# Reshaping a nanobody interface on a plasmid stabilization protein

The target is a plasmid stabilization protein from an unclassified member of the Acidobacteriota; the chain shown may be one domain of it. The binder is a nanobody, numbered sequentially along the chain. Structures and binding outcomes alike are computed here, not measured.

Target sequence: MNVSEPASLELTEAVRWYEERRPGWGSRLFDSVTDALTLIEAYSEIGSVRQGPFSARQFRVRGFPYVIVYRVRSDDIYVVAVAHTSRRPGYWSHRD

Starting binder sequence: EVQLVESGGGLVQAGGSLRLSCVASGILSRNSLLAWYRQPPGNERDWVATIFLSSTVYADSVKGRFTVSRDNAKNTLYLQMNSLEPEDTATYYCWDLNRRIWGQGTLVTVSS

The predicted pose of the binder on its target:
């Protein structure tokens, strides 16, 4: 499993944002993200297929307004985004 | 149970390089979110860089000059700092989000 640079930055910003508001909440977000990534690695087709030019899948992060956007590649899973649900759908579609 | 110990700080002239190390006393999870922060004298602690799995991200002020890496066999996080500037003067801390622990810090002083 590989995480894109934009997705890693989005995760970092989300963790910092929650931790700044309340100590420990960045860790809770990260635990929920890690749980989601573990499920995706075990069950790569668990996420909902997104409409668009690429076969991206979307899986929610439990308890937080984030989704994991990922692609299943021949050799691995590629995390395209850690997307806040308030953001414009498909804003990540140019990421490779 | 787990402690983080930074080392490699010191005095260096502007334009120089240093490599910081952060050694964990326990096994670092491959899924740990690990970061470097720095606290300039009399200022707040600022985020520098993060590593998660194989992905690395940097603050704009250090991008292209600093490189974060880790060696899981040695339980060590590294920060390679190149083209150092006096504004990089700070105490540098490593941070493990999963365990919510900080190292004790290592001082970097960049003289002009």
């Amino acid at each position: 499993m590989n995480v894109s640079e934009p997705a890693s930055l989005e995760l970092t910003e989300a963790v910092r944002w929650y931790e700044e508001r309340r100590p420990g909440w960045g860790s809770r977000l990260f635990d929920s993200v890690t749980d989601a990534l573990t499920l995706i690695e075990a069950y790569s087709e668990i996420g909902s297929v997104r409409q668009g030019p690429f076969s991206a899948r979307q899986f929610r992060v439990r308890g937080f307004p984030y989704v994991i956007v990922y692609r299943v590649r021949s050799d691995d899973i590629y995390v395209v985004a850690v997307a806040h649900t308030s953001r414009r759908p498909g804003y990540w579609s140019h990421r490779d | 149970e787990v402690q983080l110990v930074e080392s490699g700080g010191g005095l260096v002239q502007a334009g120089g390089s240093l490599r910081l190390s952060c050694v964990a006393s326990g096994i670092l999870s491959r899924n740990s979110l690990l970061a470097w922060y720095r606290q300039p004298p009399g200022n707040e602690r600022d985020w520098v860089a993060t590593i998660f799995l194989s992905s690395t991200v940097y603050a704009d002020s250090v991008k292209g000059r600093f490189t974060v890496s880790r060696d899981n066999a040695k339980n060590t996080l590294y920060l390679q700092m190149n083209s150092l500037e006096p504004e990089d003067t700070a105490t540098y801390y490593c941070w493990d989000l999963n365990r919510r622990i900080w190292g004790q810090g290592t001082l970097v002083t960049v003289s002009s």

In its modelled pose, the starting nanobody lay mainly against target helices. The exposed surface there is mixed: nonpolar L9, L11, V15, F30 and L37 sit among polar S8, T12 and S27 and charged E5, R16 and E19. Binder F52, in CDR2, packed on L11, F30 and L37, while L33 in CDR1 shared L11 and F30. From CDR3, L97 packed on V15, S27 and F30, N98 on F30, and R100 on S27. Framework W47 covered T12 and R16, V57 met L9, S55 hydrogen-bonded to S8, and R30 formed a salt bridge with E41.

Each step below was tried on the template, meaning the best design up to that point. Edits join the template only when the new design is predicted to be better.

1. The edits were T50D and S55T in CDR2 and R100T in CDR3. T50 had only grazed target T12, S55 had hydrogen-bonded to S8, and R100 had packed on S27. Together the three edits were computed to be strongly favorable, and all were carried forward. The pose shifted: D50 hydrogen-bonded to T12 and packed on it, while T55 bonded to the backbone of V3 and packed on E5 and S8. T100 kept only a slight contact with S27, and L33 lost L11. The extra methyl group of T55 probably helped its packing, but the separate contributions are unknown.

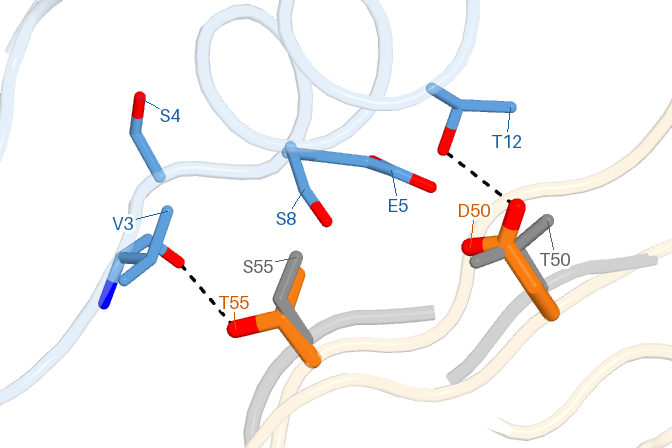
Edits T50D and S55T near target residues V3, S4, E5, S8 and T12, with the old side chains in gray, the new ones in orange and the target's residues in blue. Here and below, any dashes link polar atoms that lie close in one sampled model; some don't hold up in repeat predictions, and the text doesn't count them.

2. D50H was combined with N98Q in CDR3. D50 held T12, and N98 lightly touched F30. Computed binding went down, so the template stayed as it was. H50 turned to S8 and L9, while Q98 packed on F30, bonded to D31 and made a backbone hydrogen bond to S27. W47 lost T12 and R16. Histidine is larger than aspartate and usually uncharged, which may have suited this spot less well, though the paired edit leaves the cause open.

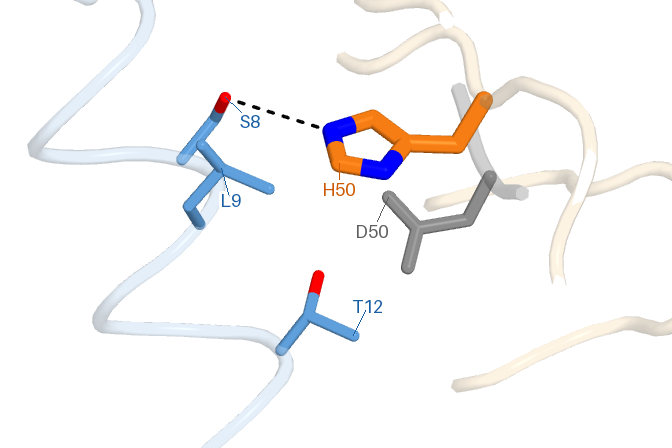
Edit D50H, with target residues S8, L9 and T12.

3. F52Y altered the centre of CDR2, where F52 now packed on L11, F30, T34 and L37. The change adds a single hydroxyl group to the ring. It was computed to be strongly unfavorable and was not kept. Y52 still packed on L11 and F30 but lost T34 and L37; D50 exchanged its bond to T12 for a salt bridge with R16, and T55 lost the backbone of V3. The likely reason is that a polar hydroxyl is poorly suited to such a nonpolar contact.

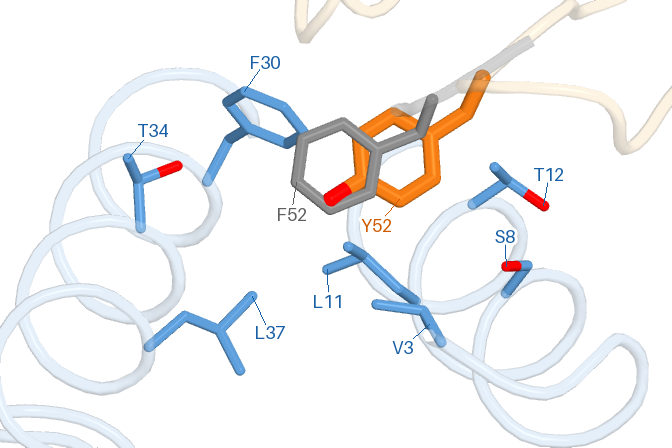
Edit F52Y, with target residues including L11, F30, T34 and L37.

4. T56R put a long, positively charged side chain in CDR2, where T56 had made only marginal contact with E5. On charge alone, arginine near a glutamate might look attractive. Computed binding nevertheless went down sharply, and the template was unchanged. The variant's pose could not be modelled with confidence, so there are no new contacts to explain the result.

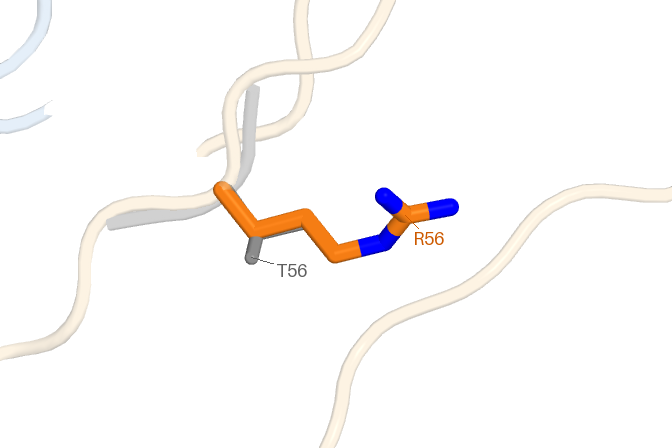
Edit T56R, laid onto the earlier design's pose, where no target residue is close enough to be drawn.

5. D50T restored the starting residue at position 50 while leaving the rest of the template alone. D50 had been bonded to T12 and packed against it. The reversal was computed to be strongly unfavorable, and D50 was retained. The nanobody settled in a different pose, with T50 packing on F30 instead. Threonine lacks aspartate's negative charge, which may be part of what held the earlier arrangement.

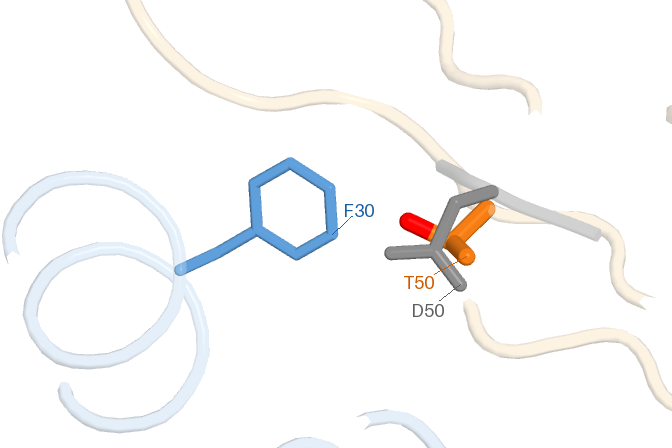
Edit D50T, with the old binder laid onto the new pose beside target residue F30.

6. D50E kept the negative charge at that position but lengthened the side chain. The residue being replaced still held T12. This, too, was computed to be unfavorable, though less severely, and the edit was dropped. E50 hydrogen-bonded to both S8 and T12, and L33 gained L11, yet W47 lost T12 and R16. Charge alone therefore seems insufficient; the added length probably disturbed the neighbouring fit.

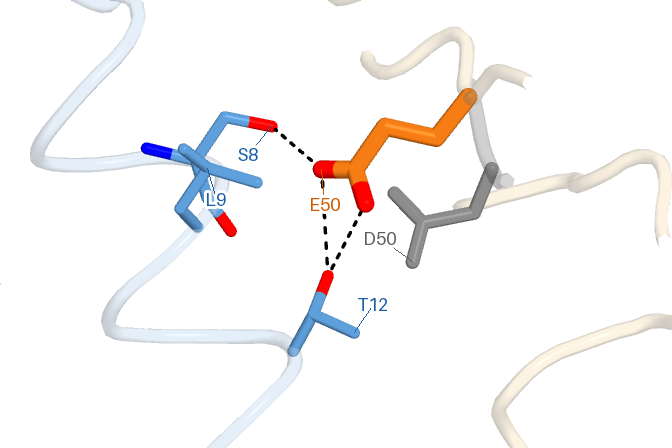
Edit D50E, with target residues S8, L9 and T12.

7. F52D replaced the aromatic ring that packed on L11, F30, T34 and L37 with a small, charged side chain. Computed binding fell by a large margin, and F52 stayed in the template. No reliable pose emerged, so any new contacts are unknown. A negative charge is probably a poor substitute for a nonpolar ring beside leucines and a phenylalanine.

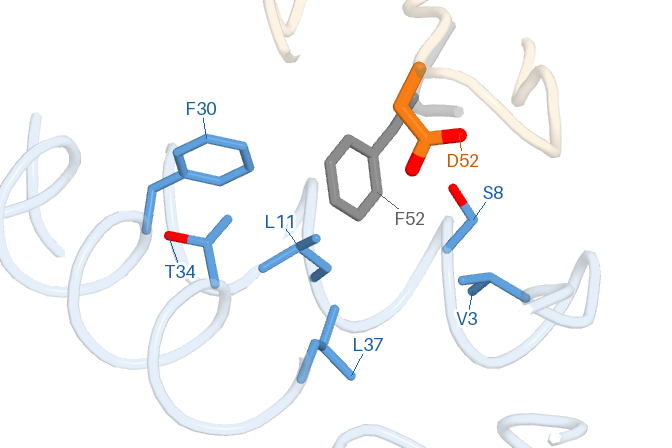
Edit F52D, laid onto the earlier design's pose, with target residues including L11, F30 and L37.

8. R30S in CDR1 was paired with S54G in CDR2. By this stage R30 had no steady target contact, and S54 only brushed N2. The pair was computed to be favorable, and both edits joined the template. Neither new residue made a steady contact of its own. The gains were elsewhere: L33 packed on L11 and L53 on V3. Both edits shorten the side chain, which may have eased the fit nearby, but the contacts do not separate their effects.

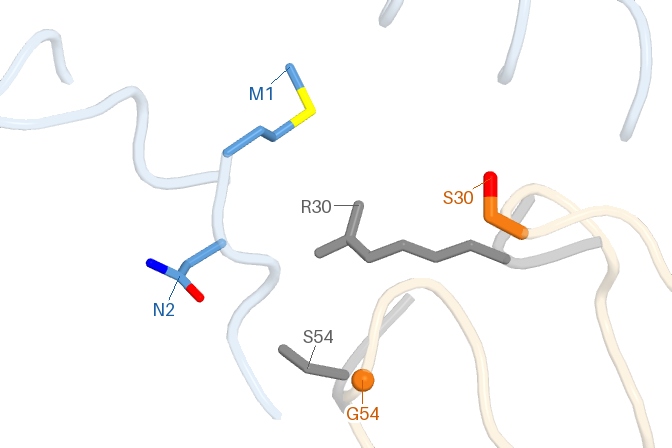
Edits R30S and S54G, with target residues M1 and N2.

9. L97Y changed the CDR3 leucine that packed on V15, S27 and F30. Tyrosine brings a larger, aromatic side chain with a hydroxyl group. The result was a large predicted loss, so L97 was retained. As the pose shifted, Y97 packed on V15 and E19 and made a backbone hydrogen bond to S27, but it no longer packed on F30. D50 also lost its bond to T12. The greater bulk was probably hard to accommodate.

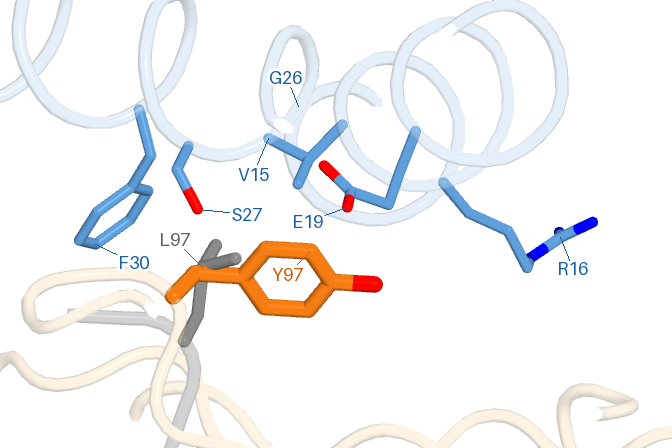
Edit L97Y, with target residues including V15, E19, S27 and F30.

10. T100N returned to a CDR3 position already changed once, where T100 barely reached S27. Computed binding went up, and N100 entered the template. It packed on S27, while D46 gained a salt bridge with R16, L53 packed on M1 and W95 on V15. Some contacts weakened in exchange, including the packing of N98 on F30. Asparagine's larger polar side chain probably suits the polar serine better than threonine does.

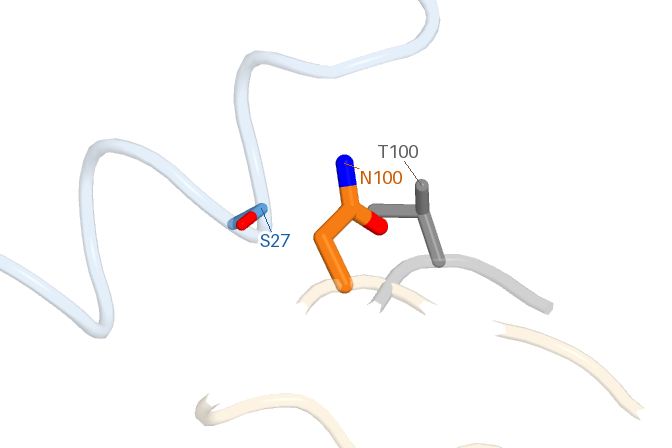
Edit T100N, with target residue S27.

11. L97W tested another large aromatic group in CDR3, where L97 now packed on V15 and F30. The variant was computed to be far less favorable, and the template did not change. W97 reached V15, R16, E19 and G26 and made a backbone hydrogen bond to S27, but F30 was lost from its packing. The D46 salt bridge with R16 and the W95 contact with V15 disappeared as well. More contacts at one residue did not offset these changes; bulk is again the likely problem.

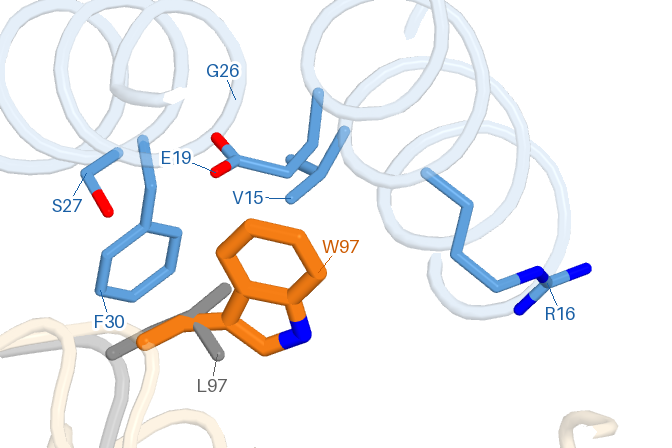
Edit L97W, with target residues including V15, R16, E19, S27 and F30.

12. S32I and L33T in CDR1 came together with F52Y in CDR2. S32 lightly touched F30, L33 packed on L11 and F30, and F52 on V3, L11, F30 and L37. As a set, they were computed to be strongly unfavorable, and none was adopted. The pose was too uncertain to yield contacts. L33T and F52Y both add polarity where the template packed nonpolar groups, a plausible cause, but the three effects cannot be separated.

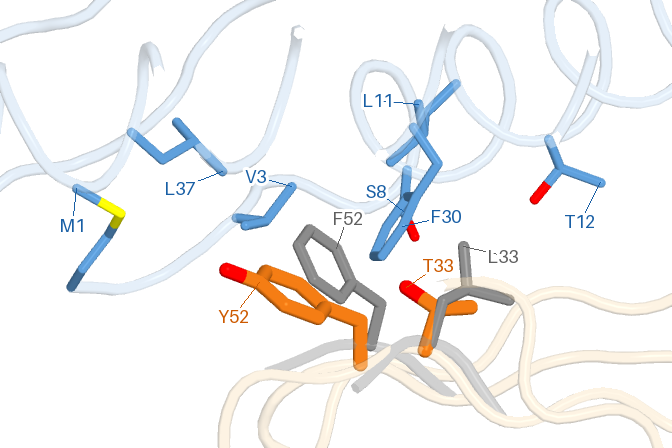
Edits L33T and F52Y, laid onto the earlier design's pose, with target residues including V3, L11, F30 and L37.

13. F52Y appeared again, now with L53G and N100L. The residues replaced were F52 on its nonpolar patch, L53 packing on M1 and V3, and N100 packing on S27. Predicted binding dropped heavily, leaving the template intact. With no dependable pose, the new contacts are unknown. Glycine has no side chain with which to replace leucine's packing, which may have contributed to the loss.

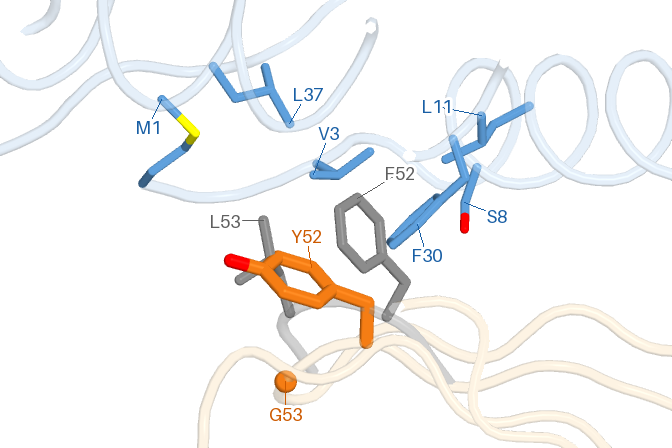
Edits F52Y and L53G, laid onto the earlier design's pose, with target residues including M1, V3, L11 and F30.

14. D50T, T55L and N98F changed three polar residues. D50 bonded to T12; T55 bonded to the backbone of V3 and packed on E5 and S8; N98 only skimmed F30 and D31. The combination was computed to be much worse, and the template stood. Its placement on the target was unreliable. Leucine cannot make the side-chain hydrogen bond that T55 made, one possible factor among the three edits.

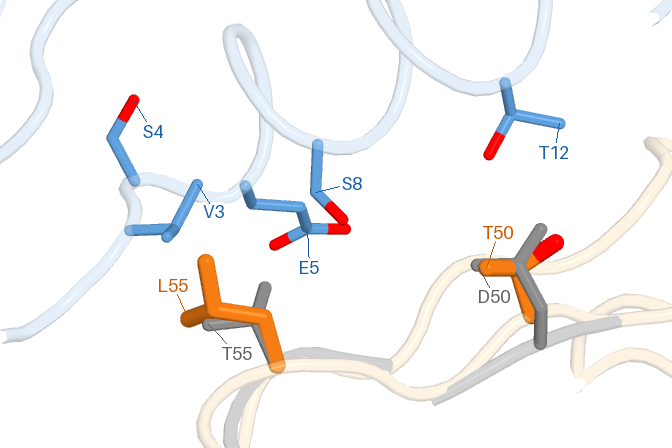
Edits D50T and T55L, laid onto the earlier design's pose, with target residues including V3, E5, S8 and T12.

15. D50G and L53P removed the side chain bonded to T12 and replaced the leucine packed on M1 and V3. A large fall in computed binding followed, and both original residues remained. No trustworthy pose was available. Glycine offers no side chain to hydrogen-bond with T12, and proline's rigidity may also have disturbed the loop; the pair does not show which mattered more.

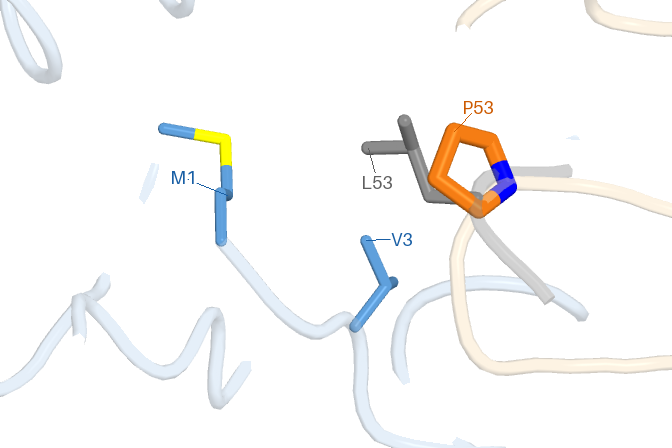
Edit L53P, laid onto the earlier design's pose, with target residues M1 and V3.

16. D50E, F52H and L53I altered three CDR2 residues: the one bonded to T12, the ring on V3, L11, F30 and L37, and the leucine on M1 and V3. Together they were computed to be strongly unfavorable and were set aside. In a different pose, E50 kept a bond to T12 and packed on F30, H52 moved to S8, L9 and T12, and I53 had no steady contact. Histidine's more polar ring may be a poor replacement for phenylalanine, but the edits were not separated.

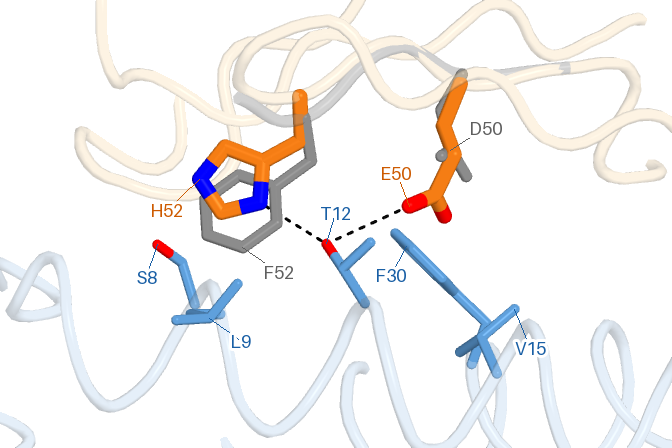
Edits D50E and F52H, with the old binder laid onto the new pose and target residues including S8, L9, T12 and F30.

17. D50T and T55L were joined by F52I, which keeps position 52 nonpolar but removes its ring. The residues replaced held T12, the backbone of V3 with E5 and S8, and the V3, L11, F30 and L37 patch. Computed binding again went down by a wide margin, with no change to the template. The pose was not dependable. Loss of polar partners at 50 and 55 may have contributed, so the result does not isolate the value of the ring.

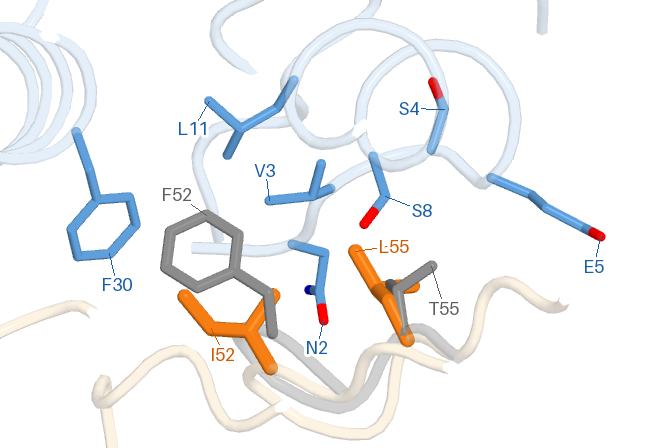
Edits F52I and T55L, laid onto the earlier design's pose, with target residues including V3, E5, L11 and F30.

18. L53I exchanged one branched nonpolar residue for another of the same size, at the point where L53 packed on M1 and V3. The outcome was computed to be about even, so the template kept leucine. I53 packed on the same two target residues. Similar size and polarity probably account for the near-equivalence.

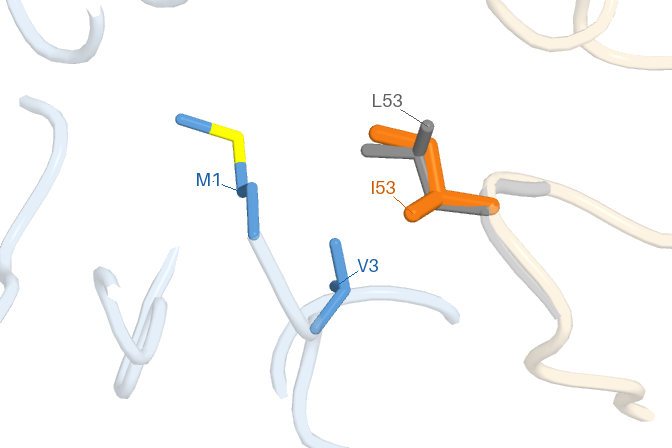
Edit L53I, with target residues M1 and V3.

19. L53T, V57F and N98L changed the residue on M1 and V3, the valine packed on S8 and L9, and the asparagine that lightly touched F30 and D31. The set was computed to be strongly unfavorable, and the template was left alone. Its pose could not be trusted. Phenylalanine is much bulkier than valine and may have crowded position 57, but the other edits could equally have contributed.

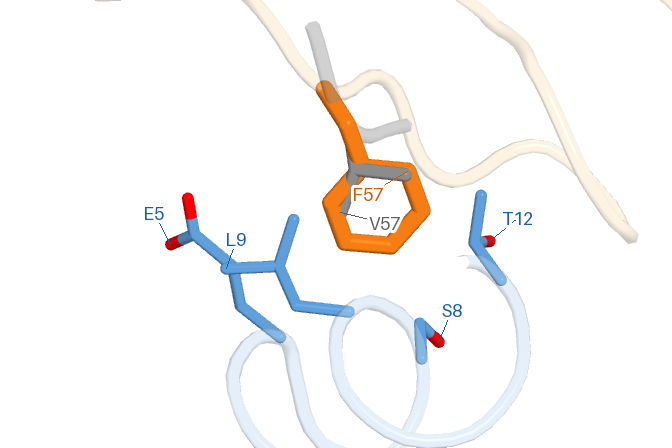
Edit V57F, with target residues E5, S8, L9 and T12.

The best design overall was the template established in step 10. It differs from the start by R30S, T50D, S54G, S55T and R100N, and its predicted binding is far better.

Final binder sequence: EVQLVESGGGLVQAGGSLRLSCVASGILSSNSLLAWYRQPPGNERDWVADIFLGTTVYADSVKGRFTVSRDNAKNTLYLQMNSLEPEDTATYYCWDLNRNIWGQGTLVTVSS

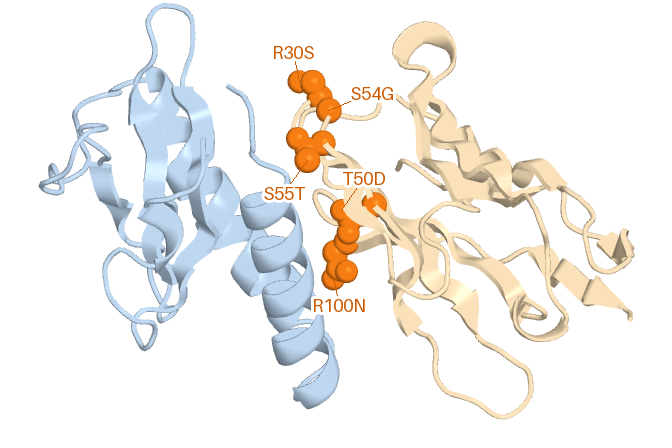
The whole final complex, with the target in pale blue, the binder in pale orange and the side chains that differ from the start as orange spheres.

**What this target wants from a binder**

The predictions favor a nonpolar core with selected polar contacts around it. At position 52, phenylalanine suits target V3, L11, F30 and L37; tyrosine and aspartate each failed alone, while histidine and isoleucine failed only in combinations. L97 should stay a medium-sized nonpolar residue against V15 and F30, since both larger aromatics were predicted to be much worse. L33 supports the same core, although its replacement was never tested alone. At 53, leucine and isoleucine look interchangeable against M1 and V3; glycine, proline and threonine appeared only in losing sets.

Position 50 favors aspartate, close to T12: threonine and the longer glutamate each lost alone, and histidine and glycine lost alongside other edits. T55 pairs a hydrogen bond to the V3 backbone with packing on E5 and S8, and leucine there failed only in company. N100 is preferred to threonine beside S27. V57 packs on S8 and L9, and the bulkier phenylalanine remains doubtful rather than excluded. Around these residues, W47, D46 and W95 contribute modelled contacts with the target but were never varied.

What to avoid, on these predictions, is polarity or charge at 52, extra bulk at 97, and arginine at 56, even with E5 nearby. Small residues at 30 and 54 were favorable as a pair, without showing which mattered. A new contact is not enough by itself: several edits gained one while the arrangement around them was predicted to get worse.